A helical minibinder against a sigma-70 family sigma factor

The starting design was a 63-residue minibinder, two helices joined by a loop, set against a sigma-70 family RNA polymerase sigma factor, or possibly one domain of it. All structures and binding outcomes here were estimated by computation, and none was measured.

Target sequence: MEVTKEMLNSYRSNQQEIRELEYILKNRWKSENMISVDTILNYNKGYPVPEGVAGFDQEKYERLQHRDMKRKEQLEQECKAVEEFVDNISESRTRRIFQLYFLNGDTKPTQSKVARKVHMERSNISKKIDSYMKVSQKSQKSHV

Starting binder sequence: MSDREEFIAFMRQHLRKLRRQYRRHRARARRGLVDPSTARRYDAKFRRAYRATLRFLRKLESQ

Folding the sequences together gives this model.
Amino acid sequence: MEVTKEMLNSYRSNQQEIRELEYILKNRWKSENMISVDTILNYNKGYPVPEGVAGFDQEKYERLQHRDMKRKEQLEQECKAVEEFVDNISESRTRRIFQLYFLNGDTKPTQSKVARKVHMERSNISKKIDSYMKVSQKSQKSHV
Amino acid sequence: MSDREEFIAFMRQHLRKLRRQYRRHRARARRGLVDPSTARRYDAKFRRAYRATLRFLRKLESQ
Repeated sequence: MEVTKEMLNSYRSNQQEIRELEYILKNRWKSENMISVDTILNYNKGYPVPEGVAGFDQEKYERLQHRDMKRKEQLEQECKAVEEFVDNISESRTRRIFQLYFLNGDTKPTQSKVARKVHMERSNISKKIDSYMKVSQKSQKSHV
Repeated sequence: MSDREEFIAFMRQHLRKLRRQYRRHRARARRGLVDPSTARRYDAKFRRAYRATLRFLRKLESQ
């Protein structure tokens, strides 16, 4: 799987969506949305009174579980590819820049914060990211 | 109680509720309170709900 700058930028939101999907998959059966109600008529009073036949909608449950499991698996594959891409960066300062900027923490830091941590000028953070991505794209395409 | 055991208990309770409701419907039909074509439609609704619930419960129990 080719890792792009867009995939790197999506890593944190993908991790958050995975956590949300895990919660949904675990708790779906508790949702009132899984109950389907058919109407029948009760004639005990001598005239029709509506009464519900409420059943667990197994087909809907299984369909939504399958959809959400597939989505989660896709996101996990993308996140794993991003993690492996960053782990395989050979130059340690470049690897640390990618970890800090794209992977670490729940929120994206400013380039100034990353620059301070790796002892670089802020303007060079963007240049180093873009330079590495350009080199990486050529390497991924040059195999014979 | 584990989440799986709680889910199974929920489905068992729902199945018992469907059985009780079906028995009441059958009693009304035997008394002639429901015309035959309406009774057949209601039987189909109850059987569909019951079979779906039972099939799913057995799947849960086998996991």

The binder lay across a surface made of both helices and strands. From its first helix, F7 and F10 packed against the target's W29 and F56, with F7 also reaching Y61. Binder H14 hydrogen-bonded to the backbone of target F56. From the second helix, Y42 and K45 rested on the target's strand residue I40, while the binder's own F56 met target F56, Q58 and Y61. Salt bridges joined binder D3, R28, R48 and K59 to target K26, E51, D38 and E62, respectively. Each round changed the best design so far, called the parent.

Round 1 made the change R55→M in the second helix. Under this change, the predicted affinity hardly moved. The arginine had only grazed target Q58, and the methionine found no lasting partner. Removing a charge that was doing little at the interface apparently cost little, and the starting design remained the parent.

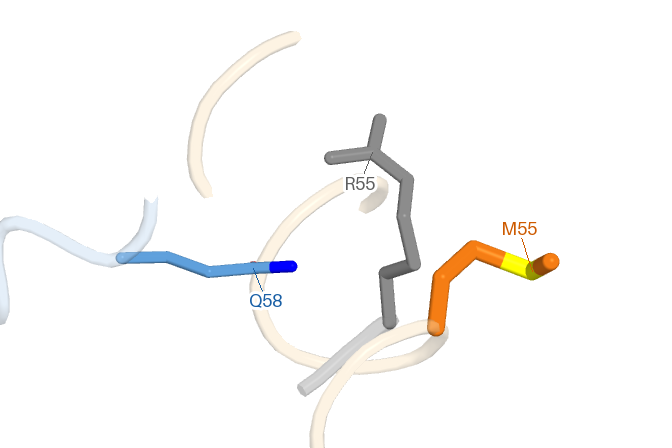
R55→M beside target Q58, with the old side chain in gray, the new one in orange and target residues in blue. In every panel, a dashed line is a polar contact in that particular model; the text follows the consensus of the predictions, so the two can differ.

Round 2 tried A49→T, also in the second helix, which seemed in the model to enhance affinity greatly. The alanine had made no consistent contact, whereas the threonine packed against V53 on a target strand. Binder F56 also picked up target E62. Threonine is only a little larger than alanine, and its branch probably filled a small gap beside the valine. This variant became the parent.

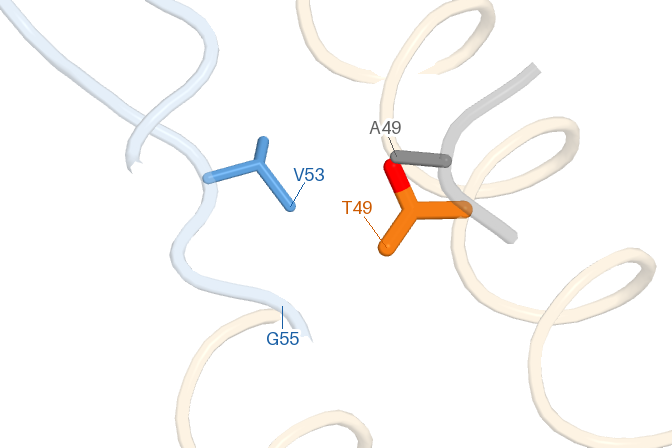
A49→T with target V53 and G55.

Round 3 introduced A52→K in the same helix. On this prediction, binding would be about the same. Where the alanine had brushed target Q58, the lysine formed a salt bridge with target E59, while binder F56 lost its contact with E62. An exposed ion pair often earns little, because both partners were already well served by water. The change was not kept.

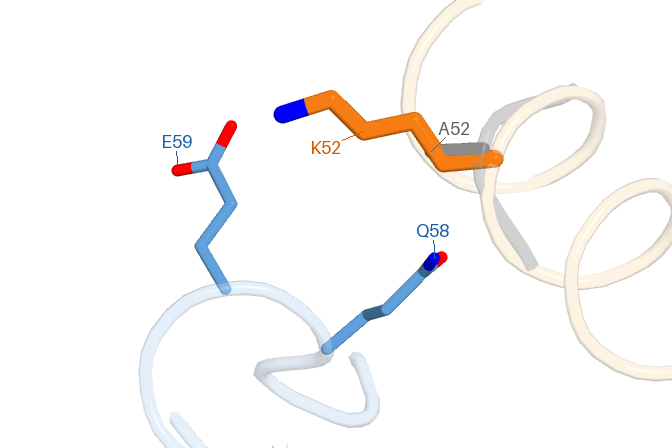
A52→K with target Q58 and E59.

Round 4 tested F7→Y in the first helix. The variant showed far poorer predicted binding and could not be placed on the target with confidence. The phenylalanine had sat against target W29, F56 and Y61, and tyrosine differs from it only by a hydroxyl. That group may have lacked room or a hydrogen-bonding partner among the aromatic rings. The parent kept F7.

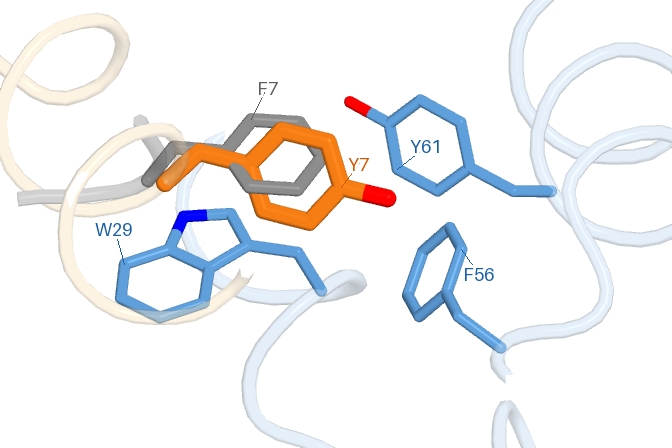
F7→Y, overlaid on the parent's pose, with target W29, F56 and Y61.

Round 5 combined H14→F in the first helix with K45→W and F56→L in the second. When these were applied, binding was expected to weaken sharply, and no reliable arrangement of the complex emerged. In the parent, H14 had lain on target G55 and F56 and bonded to the latter's backbone, K45 had covered I40 and paired with D38, and binder F56 had packed against the target helix. The changes removed a hydrogen-bonding group, a charge and a ring together, so no one of them could be blamed. All were discarded.

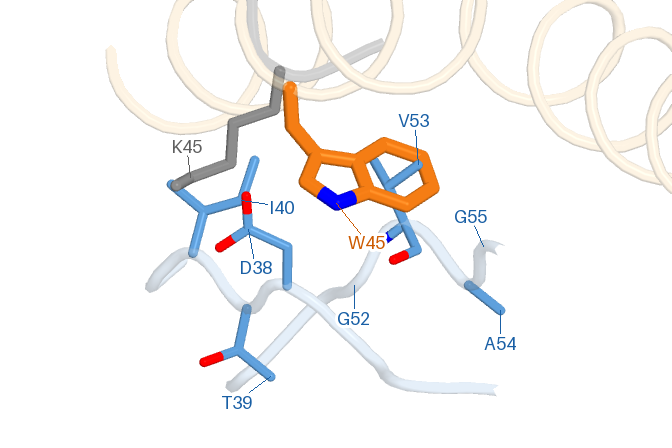
K45→W, overlaid on the parent's pose, with target D38, T39, I40 and G52 through G55.

Round 6 made D35→N in the binder's loop. Under this change, computed affinity stayed roughly level. The aspartate had hydrogen-bonded to the backbone of target Y43 and packed against N44, while the asparagine only skimmed N42 and N44. Binder L33 gained a backbone hydrogen bond to target N44, and binder T38 lost its bond to the backbone of target L41. This region seemed able to trade one polar contact for another, and the parent stood.

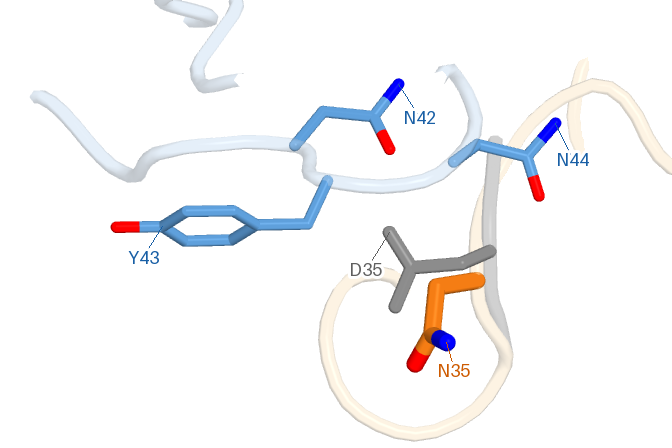
D35→N with target N42, Y43 and N44.

Round 7 tried H14→Y alone, which seemed to diminish predicted affinity severely and left the binder's position uncertain. The histidine had fitted closely against target G55 and F56, with a hydrogen bond to the backbone. Tyrosine can also form hydrogen bonds, but it is longer and probably crowded the strand. The same crowding might have affected the phenylalanine in round 5. The change was dropped.

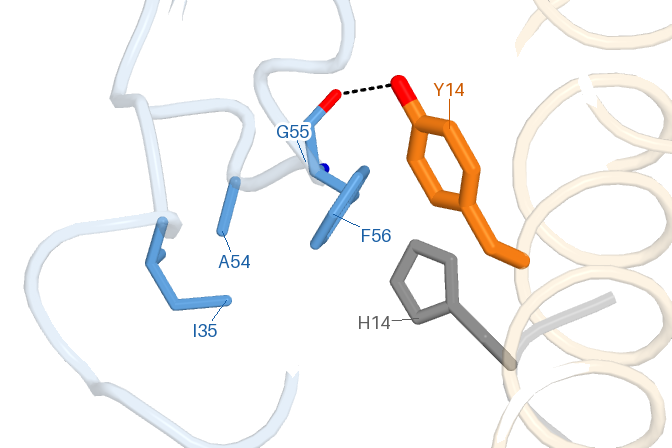
H14→Y with target I35, A54, G55 and F56.

Round 8 introduced T53→N in the second helix. On this prediction, binding would be stronger. The threonine had no regular partner, but the asparagine packed against target F56 and hydrogen-bonded both to its backbone and to Q58. Binder H25 also gained a hydrogen bond to target E51. Asparagine reaches farther than threonine, and its amide can both donate and accept hydrogen bonds, which plausibly suited the exposed backbone of the strand. N53 joined T49 in the new parent.

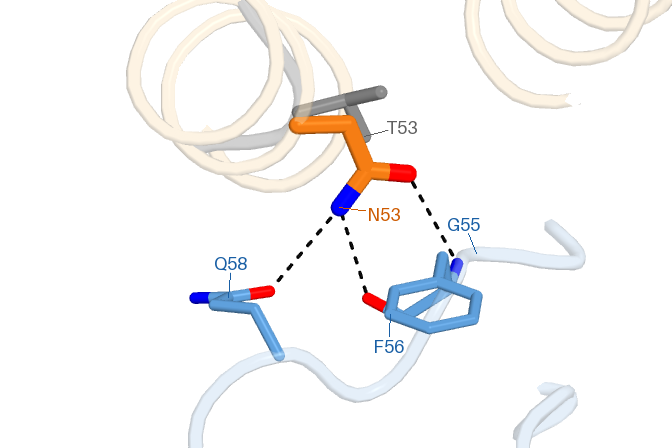
T53→N with target G55, F56 and Q58.

Round 9 combined F10→Q in the first helix, V34→A in the loop and A52→L in the second helix. The variant showed much poorer computed binding, with no dependable fit to the target. Binder F10 had packed on target W29 and F56, whereas V34 and A52 had made only glancing contacts. Replacing a ring in the aromatic cluster with a polar amide was the likeliest cause, though the other changes could not be cleared. None was kept.

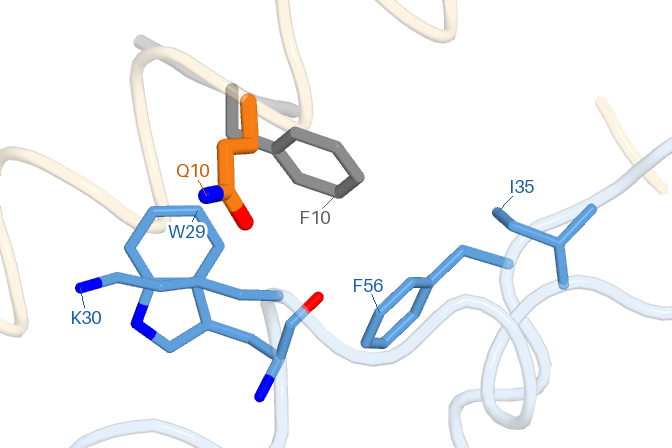
F10→Q, overlaid on the parent's pose, with target W29, K30, I35 and F56.

Round 10 tested R48→K in the second helix. When it was applied, the hold on the target was predicted to persist about unchanged. In this parent the arginine only just reached target D38, and the lysine made no sustained contact. The bond between binder H25 and target E51 also disappeared, suggesting that it had contributed little in round 8. The parent retained R48.

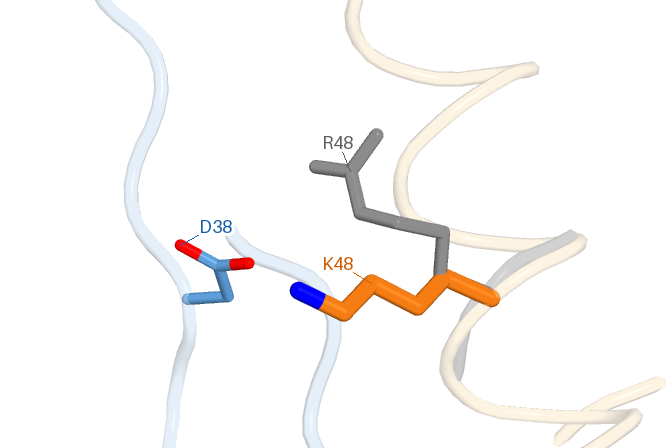
R48→K with target D38.

Round 11 made L33→I and V34→I in the loop, together with F56→L. Under these changes, modelled affinity moved downward. Residue 33 kept its backbone hydrogen bond to target N42 but lost the one to N44, and residue 34 stayed marginal. Leucine at 56 still touched target F56, Q58 and Y61 but no longer reached E62. The bonds from binder N53 to target Q58 and from binder H25 to target E51 were also lost. The smaller side chain at 56 may have loosened the second helix, although the loop changes could have shared the blame. The parent was unchanged.

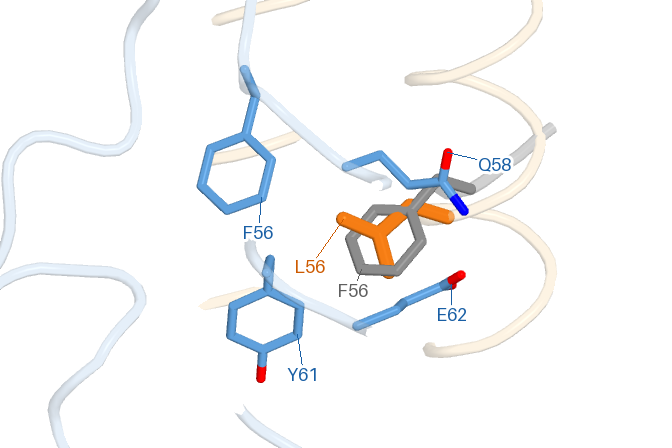
F56→L with target F56, Q58, Y61 and E62.

Round 12 tried D3→E near the start of the first helix, which seemed to leave predicted affinity intact. The longer acid still packed on target K26, but its salt bridge shifted from K26 to K30. Far away, binder D35 lost its contacts with target Y43 and N44. With two flexible lysines nearby, either acid could apparently find a partner. D3 stayed.

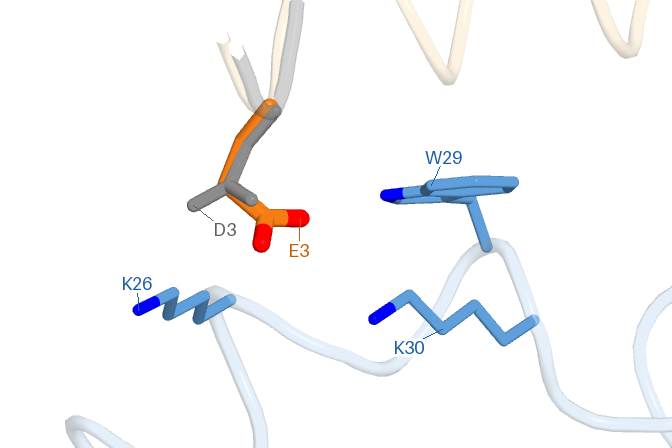
D3→E with target K26, W29 and K30.

Round 13 introduced F7→I. On this prediction, binding would be weaker. Isoleucine kept the contact with target W29 but fell short of F56 and Y61. Binder D3 also lost its salt bridge to target K26, and binder D35 its packing on target N44. Taken with round 4, this suggested a site that needed the reach of a flat ring yet tolerated a hydroxyl poorly. F7 was retained.

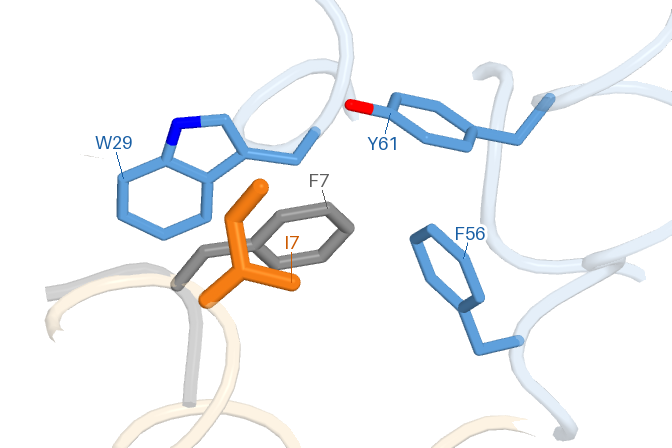
F7→I with target W29, F56 and Y61.

Round 14 combined H14→T in the first helix with T38→F and R41→E in the second. The variant showed better predicted binding. Threonine at 38 had touched target N42 and hydrogen-bonded to the backbone of L41, while the phenylalanine spread across I40, L41, N42 and E51. Residue 41 packed on target I40 before and after its charge reversal. Threonine at 14 gave up the histidine's backbone hydrogen bond and only grazed target G55 and F56. Hydrogen bonds from binder H25, G32 and L33 to target E51, N44 and N42, respectively, were lost too.

The broader packing of F38 was a plausible source of the gain, but no variant isolated it. The result also suggested that the H14 hydrogen bond was dispensable, at least in this setting, which favored crowding as the explanation for round 7. All three changes passed into the new parent.

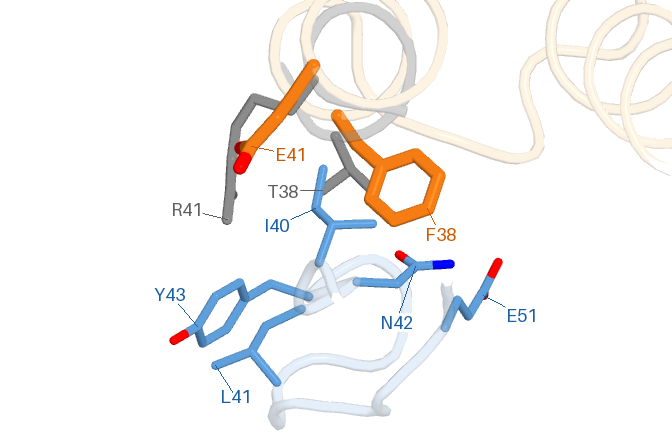
T38→F and R41→E with target I40, L41, N42, Y43 and E51.

Round 15 tested L33→Q in the loop. When it was applied, binding was expected to remain much as before. Both residues hydrogen-bonded to target N44 through their backbone, so the identity of the side chain probably mattered little. L33 stayed.

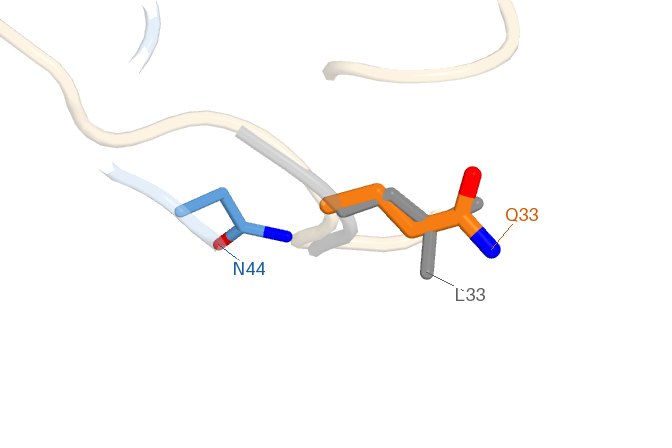
L33→Q with target N44.

Round 16 made F10→E, F38→M and A52→L. Under these changes, predicted affinity fell steeply, and the model could not settle on a bound arrangement. An acid replaced the ring that had packed on target W29 and F56, a flexible chain replaced the ring over target I40 through N42, and a larger residue replaced the alanine near target Q58. As in round 9, a polar residue at 10 was a natural suspect, but both rounds also carried A52→L, so the causes could not be separated. The variant was set aside.

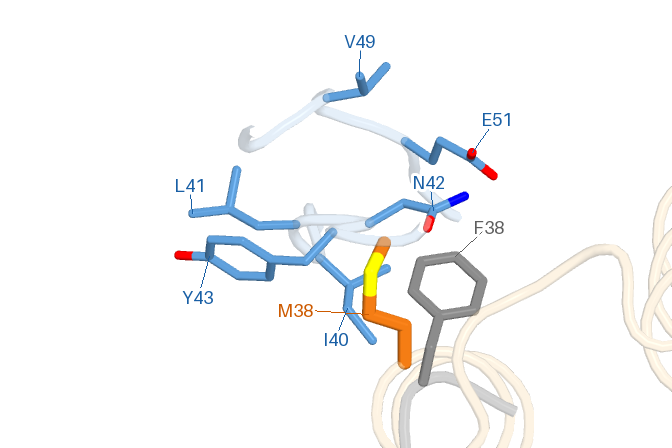
F38→M, overlaid on the parent's pose, with target I40, L41, N42, Y43, V49 and E51.

Round 17 combined F10→Y with Y42→K and K45→P, which together seemed to diminish modelled affinity. Tyrosine at 10 preserved the packing on target W29 and F56. Lysine at 42 still touched target I40 and V53 and added a salt bridge to E51. Proline at 45 touched target D38 but lost the salt bridge to it and the packing on I40. Binder E41 also left I40, while binder Q21 gained a bond to the backbone of target G52 and binder F46 gained packing on target V53. Proline lacks the backbone NH that a helix needs and may have distorted this stretch, though it was not tested alone. The parent stood.

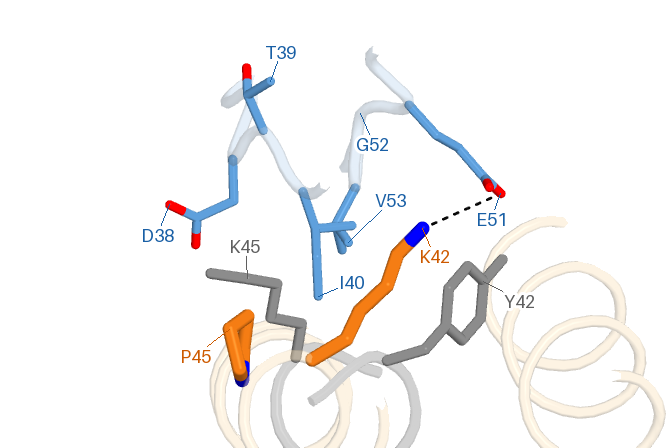
Y42→K and K45→P with target D38, T39, I40, E51, G52 and V53.

The best design overall was the one from round 14, carrying H14→T, T38→F, R41→E, A49→T and T53→N. It was predicted to bind far better than the start, and its interface was modelled with confidence.

Final binder sequence: MSDREEFIAFMRQTLRKLRRQYRRHRARARRGLVDPSFAREYDAKFRRTYRANLRFLRKLESQ

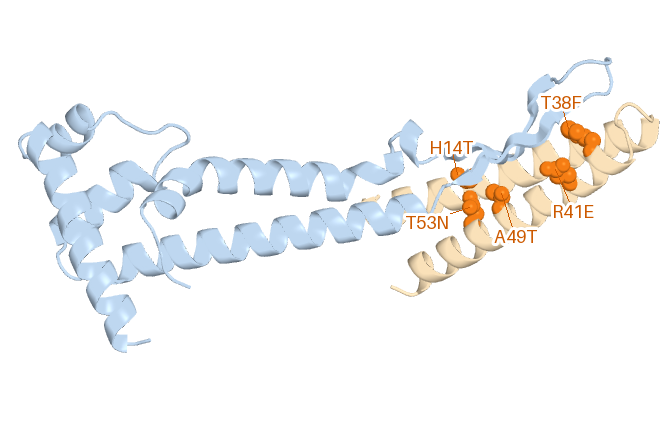
The final complex, with the target in pale blue, the binder in pale orange and the side chains that differ from the start as orange spheres.

The predictions favored a binder that covered two patches on this target. The aromatic patch of target W29, F56 and Y61 called for phenylalanine at binder position 7 and, on less direct evidence, rings at 10 and 56. The strand surface around target I40 and V53 was best served by a small branched threonine at 49, accompanied by F38, Y42 and K45. Between the patches, asparagine at 53 supplied an amide for the backbone of target F56.

The predictions argued against tyrosine or isoleucine at binder position 7 and a larger ring at 14. From combined changes only, they also cast doubt on polar replacements for the ring at 10, leucine at 52 or 56, and proline at 45. The changes tried singly at positions 3, 33, 35, 48, 52 and 55 made little difference, even when they created a salt bridge. What the predictions favored most was close packing and well-placed hydrogen bonds along the target's strands, with the aromatic cluster left intact.